Researcher: The surface this nanobody covers is a patch of strands and adjoining loops on TrbG, a conjugative transfer protein from Vibrio.

The target sequence is MNSLYERQETEKEAKQISDGLSIDDLNFEYEVEGNTHFTPVRVYNNSKKTILEMPRSVETNKLPSLLVINAGQRELINYRFRNGKFIVDGLPDHIALLLGTEDHQQTVLIKRKEGE

The starting nanobody is QVQLVESGGGLVQAGGSLRLSCAASGSNLKGFDTGWYRQAPGKQRELVAAIFGDVIPYYADSVKGRFTISRDNAKNTVYLQMNSLKPGDTAVYYCNLLRVIDDGAQDYWGQGTQVTVSS

Computed backbone of the complex, before any changes:
């Protein structure tokens, strides 16, 4: 249950993400592969940052780790997790979300399509 | 102790084929994302092909349609079939196992096998 302050903070963050660009500048051209409890609901970018909207199930489970792949390079890129979203600086070619145990690794692979 | 041993490299003419093998010991491949990386002189190591989550293949654009990654869990071995080789594929090829569990990432590398593609 969100408090008034939490709702206000969430609204400010959503507005901040959208304030730098019109809705016409958002790019939703992504392929997402992998069926897990942490598979993103939606992936898009605003030409500066990549947004992964995560399902509610991550709120009660361990978060996946984020591996960024850009031009074949595994890279450390600044990201934040807030209000159910991973926010990644830049427009990586691929993002892998990893969560595993000794016998089983679950992975979601996110690919940015050509024509961004 | 996890060890990865690559084999199958060598010299081949452009248009030829090679099959690389990576034999793992000390742990089962099951439970890892598996991949092949390559490093040409003067360049950074790059991901060429991977199997994420046991079933999701990844291929770099430069090798799509020419390379095929596969895994045989019973033999504890990862393969890279390389067809239609080009001089630009010349590099040391490394096998990698990666998984993330409670105490962080387990990221294992082999010693590499040289692939040289002549004109």
């Amino acid at each position: 249950m969100n408090s008034l302050y939490e709702r206000q903070e969430t609204e400010k963050e959503a507005k901040q993400i959208s304030d730098g660009l019109s809705i016409d500048d958002l790019n939703f051209e992504y392929e997402v592969e992998g069926n897990t409890h942490f598979t993103p609901v939606r992936v898009y970018n605003n030409s500066k940052k990549t947004i992964l909207e995560m399902p509610r199930s991550v709120e009660t489970n361990k978060l996946p780790s984020l591996l960024v792949i850009n031009a074949g390079q595994r890279e450390l890129i600044n990201y934040r997790f807030r209000n159910g979203k991973f926010i990644v600086d830049g427009l990586p070619d691929h993002i892998a979300l990893l969560l595993g145990t000794e016998d089983h690794q679950q992975t979601v692979l996110i690919k940015r399509k050509e024509g961004e | 102790q996890v060890q990865l041993v690559e084999s199958g490299g060598g010299l081949v003419q452009a248009g030829g084929s090679l099959r690389l093998s990576c034999a793992a010991s000390g742990s089962n491949l099951k439970g890892f994302d598996t991949g092949w990386y390559r490093q040409a002189p003067g360049k950074q190591r790059e991901l060429v092909a991977a199997i994420f989550g046991d079933v999701i293949p990844y291929y770099a654009d430069s090798v799509k349609g020419r390379f095929t990654i596969s895994r045989d869990n019973a033999k504890n071995t990862v393969y890279l079939q390389m067809n239609s080789l080009k001089p630009g594929d010349t590099a040391v090829y490394y096998c990698n196992l990666l998984r993330v569990i409670d105490d962080g990432a387990q990221d294992y590398w082999g010693q590499g096998t040289q692939v040289t593609v002549s004109s």

How do the two meet?

Modeller: Numbering each chain sequentially, binder CDR3 lies along the target stretch from L98 to Q105, CDR1 and CDR2 face Q105, T107 and L109, and the framework meets the loop from G72 to R74. All structures and binding effects here are computed predictions, not experimental measurements.

Researcher: The first trial is F52N, in binder CDR2, where the phenylalanine rests against target T107 and L109. What happens?

Modeller: It is predicted to be strongly deleterious, and the variant has no reliable docked position. A small polar amide probably cannot replace the ring's broad nonpolar contact with that strand.

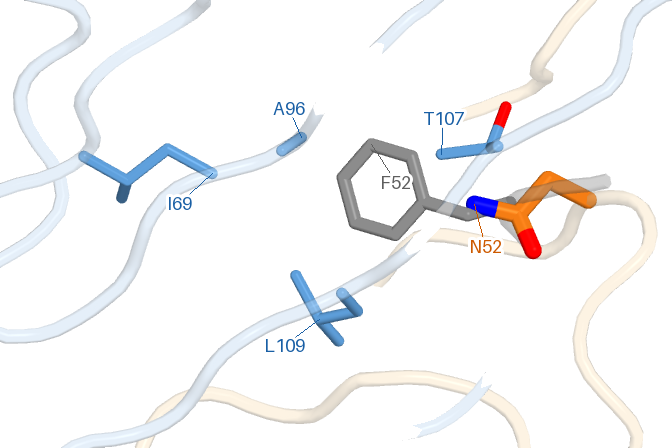
F52N, laid onto the earlier design's pose near target I69, A96, T107 and L109, with the old side chain gray, the new one orange and target residues blue. These views use one predicted model apiece and draw its polar contacts as dashes; some don't hold up in repeat predictions, and the text doesn't count them.

Researcher: Binder I56, also in CDR2, touches target E33 and L109. What does I56K do?

Modeller: It is expected to reduce affinity sharply, leaving the binding mode uncertain. Lysine could in principle pair with E33, but the site seems to prefer a branched hydrophobic group beside L109.

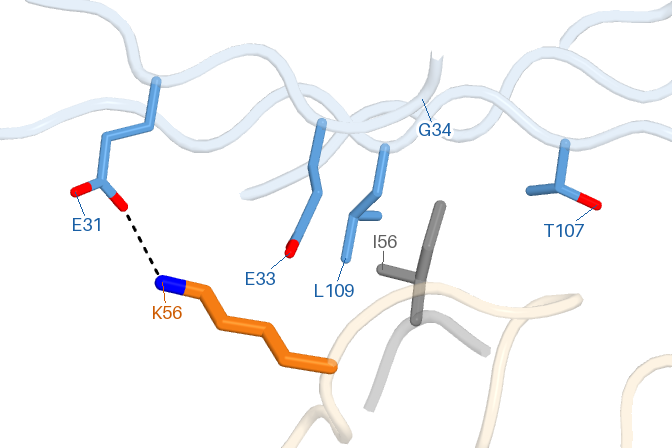
I56K with target E31, E33, G34, T107 and L109.

Researcher: In CDR3, binder V100 sits against target S65 and L98, and its backbone hydrogen bonds to G100 and Q105. How does V100I fare?

Modeller: It is predicted to improve binding, so this variant becomes the parent sequence. Isoleucine keeps the same partners and backbone bonds. Its extra carbon may fill the space beside target L98 more fully.

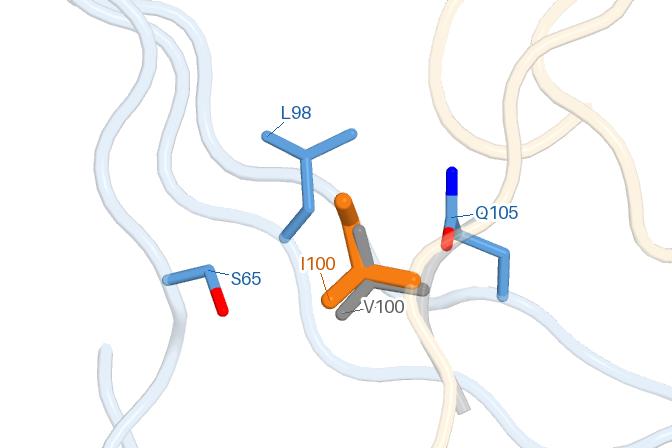
V100I with target S65, L98 and Q105.

Researcher: Binder A105, in CDR3, has no lasting contact with the target. What about A105E?

Modeller: That is expected to hurt, and the parent sequence stays. The glutamate only grazes target R74. It may add charge to an already acidic loop without earning a proper salt bridge.

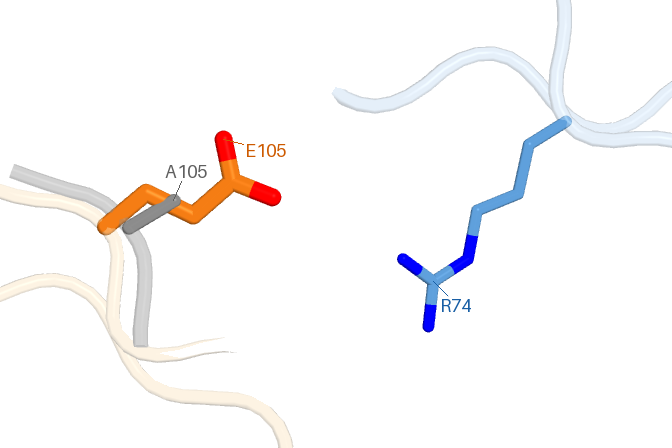
A105E with target R74.

Researcher: Binder D107, also in CDR3, forms a salt bridge with target R74. What is the effect of D107E?

Modeller: It is predicted to impair binding. The bridge survives, but binder Y37 and N96 lose their hydrogen bonds to R74, and binder Q44 loses contact with target Q73. The longer acid probably holds the arginine where its other partners cannot reach it.

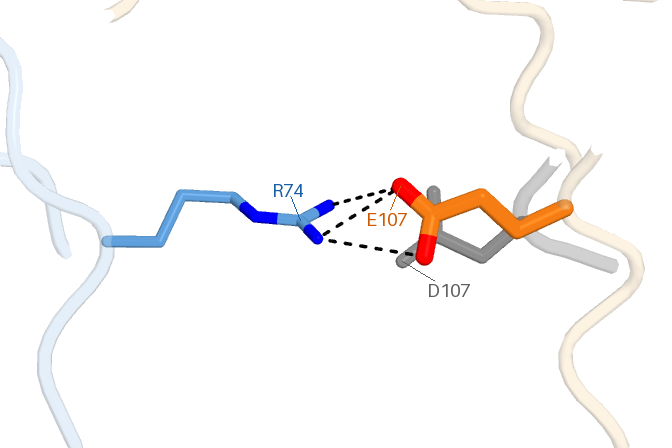
D107E with target R74.

Researcher: In CDR1, binder D33 lies against target Q105 and hydrogen bonds to it and T107. And if it becomes leucine, D33L?

Modeller: The mutation is predicted to be highly deleterious, with no trustworthy arrangement of the complex. Leucine is of roughly similar shape but its side chain cannot hydrogen bond, which likely leaves those polar target groups unsatisfied.

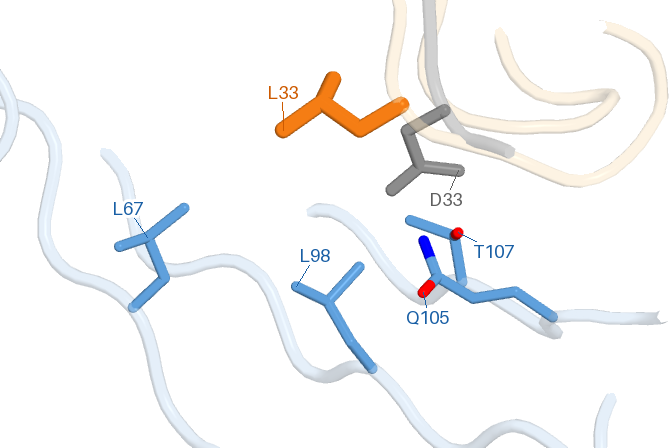
D33L with target L67, L98, Q105 and T107.

Researcher: Next is N28T+I100V+A105E. Binder N28, in CDR1, and A105 have no steady partners, while I100 touches target S65 and L98 and makes its backbone bonds. What follows?

Modeller: Together they are expected to reduce affinity greatly, and no dependable pose emerges. Valine at 100 and glutamate at 105 have each fared worse in single comparisons, so both may contribute. The role of N28T cannot be separated.

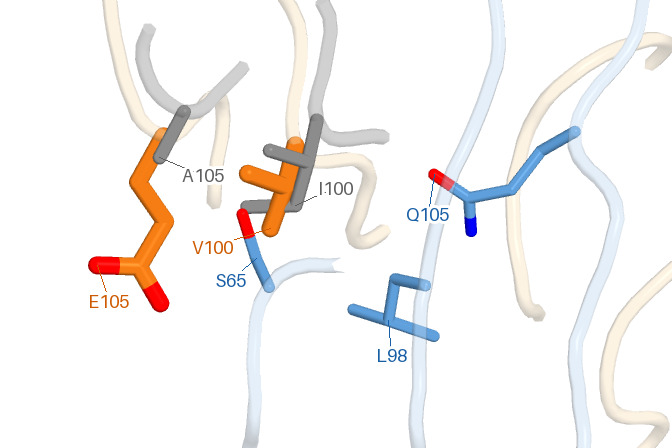
I100V and A105E with target S65, L98 and Q105.

Researcher: What about I100N, replacing that same binder isoleucine beside target S65 and L98?

Modeller: It is expected to hurt badly, and the nanobody cannot be placed with confidence. Asparagine could still offer the backbone bonds, so the likely trouble is a polar amide against target L98, where valine and isoleucine supply a hydrophobic surface.

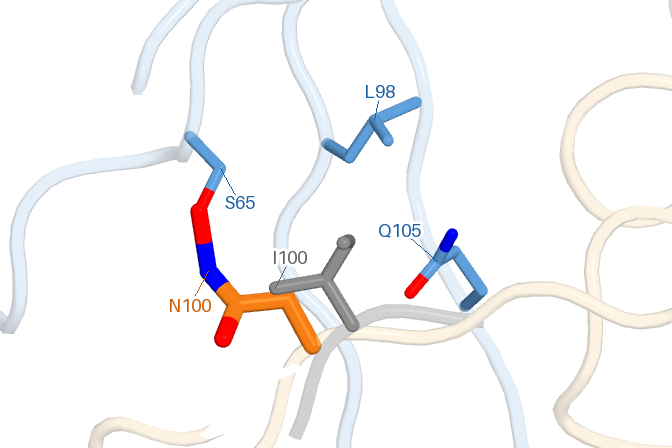
I100N with target S65, L98 and Q105.

Researcher: Its CDR3 neighbour, binder I101, leans on target T101 and E102. How does I101Q come out?

Modeller: It is predicted to impair binding severely, again without a settled pose. Although those target residues are polar, isoleucine probably covers their nonpolar atoms, and its branching may keep the binder's backbone extended. Flexible glutamine would do both less well.

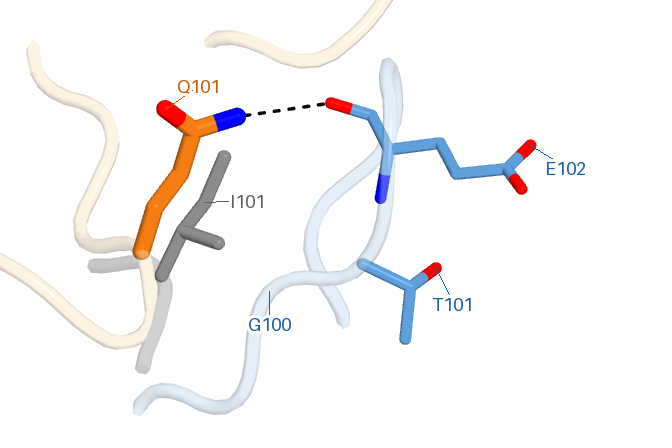
I101Q with target G100, T101 and E102.

Researcher: Now K30S+D103N+D107E. Binder K30, in CDR1, brushes target E102 and D103. The binder's own D103, in CDR3, has no steady partner, and D107 pairs with target R74. What is the result?

Modeller: The set is predicted to be deleterious. Binder S30 just reaches target D103, and binder N103 skims target S65. E107 keeps the salt bridge, but binder N96 again loses its bond to R74. That echoes D107E alone, which may explain the decline, while the other mutations' effects remain unresolved.

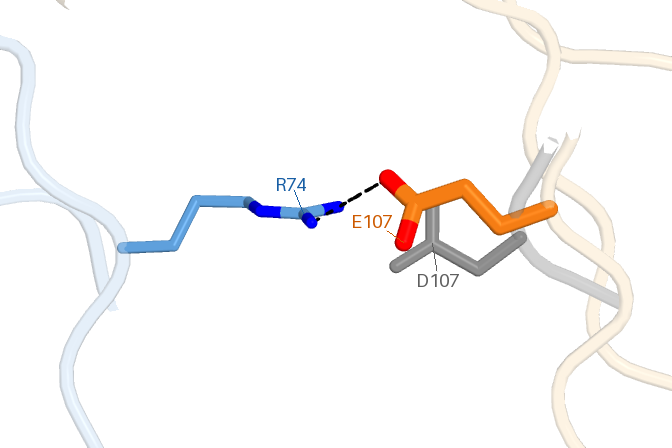
D107E with target R74.

Researcher: Back at binder I56, against target E33 and L109, what does I56T do?

Modeller: It is expected to reduce affinity substantially. Threonine hydrogen bonds to E33 through both side chain and backbone, binder V55 gains contact with E33, and binder F52 with target I69. However, position 56 no longer touches L109. Taken with the lysine result, this suggests that polar contacts cannot make up for hydrophobic cover here.

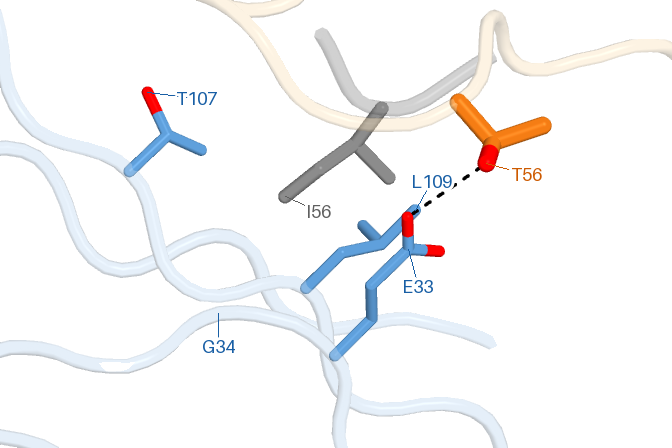
I56T with target E33, G34, T107 and L109.

Researcher: Binder L98, in CDR3, meets the target's own L98, and its backbone bonds to target Q105. What about L98F?

Modeller: It is predicted to be very deleterious. The ring touches target L98 and R74, and binder F52 reaches target I69, but the backbone bond to Q105 disappears, as does binder I101's contact with target E102. The bulkier side chain probably pushes CDR3 out of alignment.

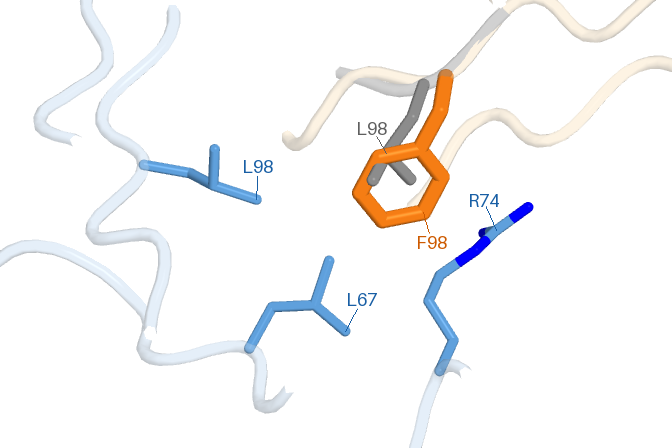
L98F with target L67, R74 and L98.

Researcher: Binder Q106, in CDR3, makes no persistent target contact. How does Q106S fare?

Modeller: It is expected to enhance affinity, and it joins I100 in the parent sequence. Serine has no steady target partner either, so the contacts do not explain the gain.

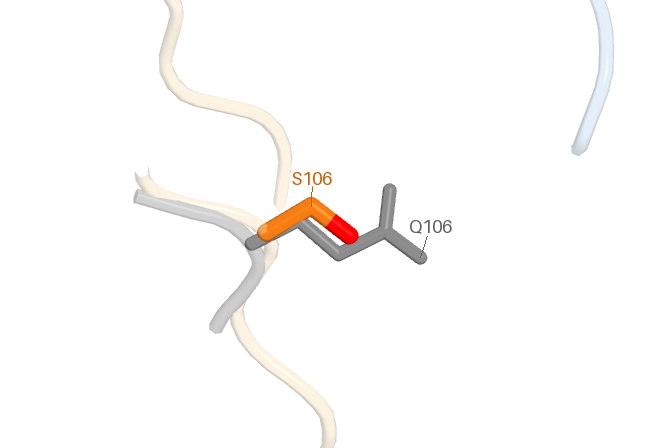
Q106S, with no target residue close enough to be drawn.

Researcher: With serine now next door, what does A105E do? The binder's alanine still has no regular partner.

Modeller: It is predicted to impair binding heavily, this time with no credible pose. Glutamate here is disfavoured in both backgrounds, perhaps through its effect on the loop, though no lost contact accounts for it.

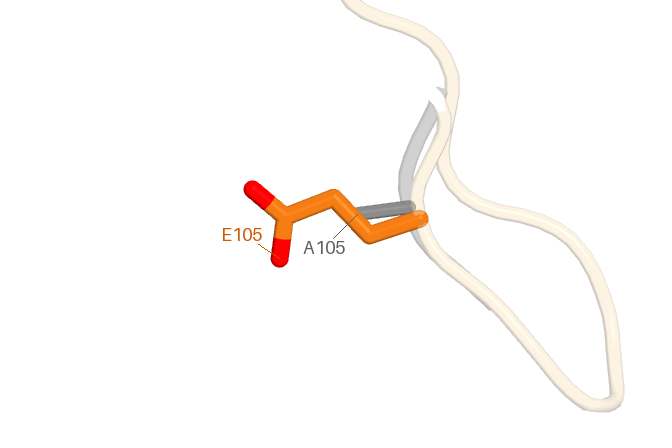
A105E, with no target residue close enough to be drawn.

Researcher: And D33L in this parent sequence, where the binder's aspartate still bonds to target Q105 and T107?

Modeller: It is expected to hurt greatly. Leucine makes only glancing contact with target L67 and Q105, and the aspartate's hydrogen bonds are gone. Binder G31 and F32 pick up Q105 and binder F52 reaches target A96, while binder R99 and I101 lose touch with target Q105 and G100, respectively. This reshuffling apparently cannot replace the polar anchor.

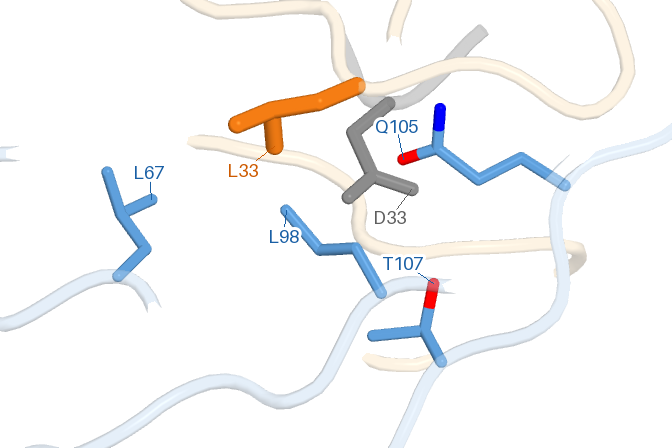
D33L with target L67, L98, Q105 and T107.

Researcher: Consider P57I+I100V+G104R. Binder P57, in CDR2, lightly touches target L109. I100 has its backbone bonds and contacts with target S65 and L98, and G104, in CDR3, has no steady partner. What happens?

Modeller: The combination is predicted to be beneficial and becomes the parent sequence. Neither I57 nor R104 holds a target contact. V100 keeps target L98 and the backbone bonds but loses S65, and binder D54 gains a hydrogen bond to target H104. Replacing a proline and a glycine may reshape the loops, but no single mutation can be credited, and valine alone fared worse than isoleucine earlier.

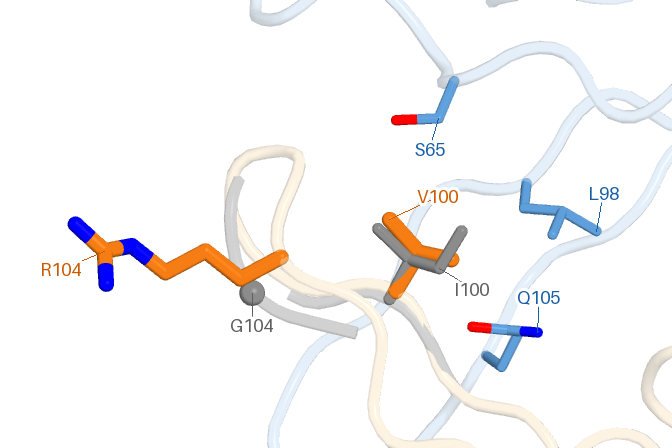
I100V and G104R with target S65, L98 and Q105.

Researcher: Which design is best overall?

Modeller: That one, which differs from the start by P57I+G104R+Q106S, with position 100 back at valine. It is expected to enhance affinity greatly over the starting design, and its interface is modelled with confidence.

Its sequence is QVQLVESGGGLVQAGGSLRLSCAASGSNLKGFDTGWYRQAPGKQRELVAAIFGDVIIYYADSVKGRFTISRDNAKNTVYLQMNSLKPGDTAVYYCNLLRVIDDRASDYWGQGTQVTVSS

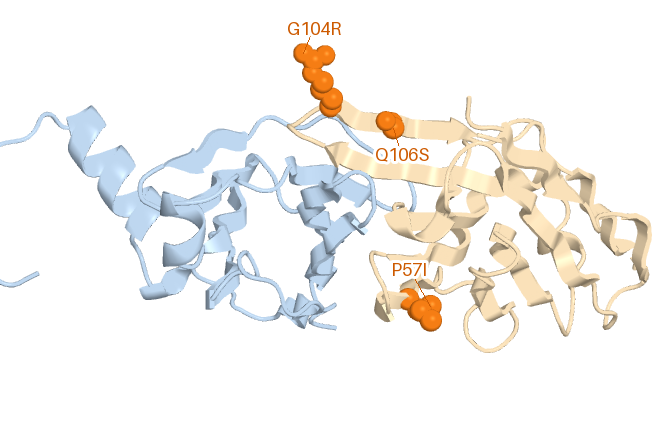
The whole final complex, with the target pale blue, the binder pale orange and side chains that differ from the start as orange spheres.

Researcher: What does this target want from a binder?

Modeller: The predictions favour a CDR3 that makes backbone hydrogen bonds to target G100 and Q105, with aliphatic side chains alongside: leucine at binder 98, valine or isoleucine at 100, and isoleucine at 101. In CDR2 they favour phenylalanine at 52 and isoleucine at 56 to cover target L109.

The favoured polar anchors are binder D33 for target Q105 and T107, and the short acid D107 for target R74, supported by binder Y37 and N96. Binder D102's salt bridge to target K62 and L47's backbone bond to target G72 also feature, though no trial tests them.

The predictions argue against polar replacements at binder 52, 56, 100 and 101, an aromatic ring at 98, leucine at 33, and glutamate at 105 or 107. The retained mutations all lie at loop positions without steady target contacts, so those are worth exploring while the anchors stay intact.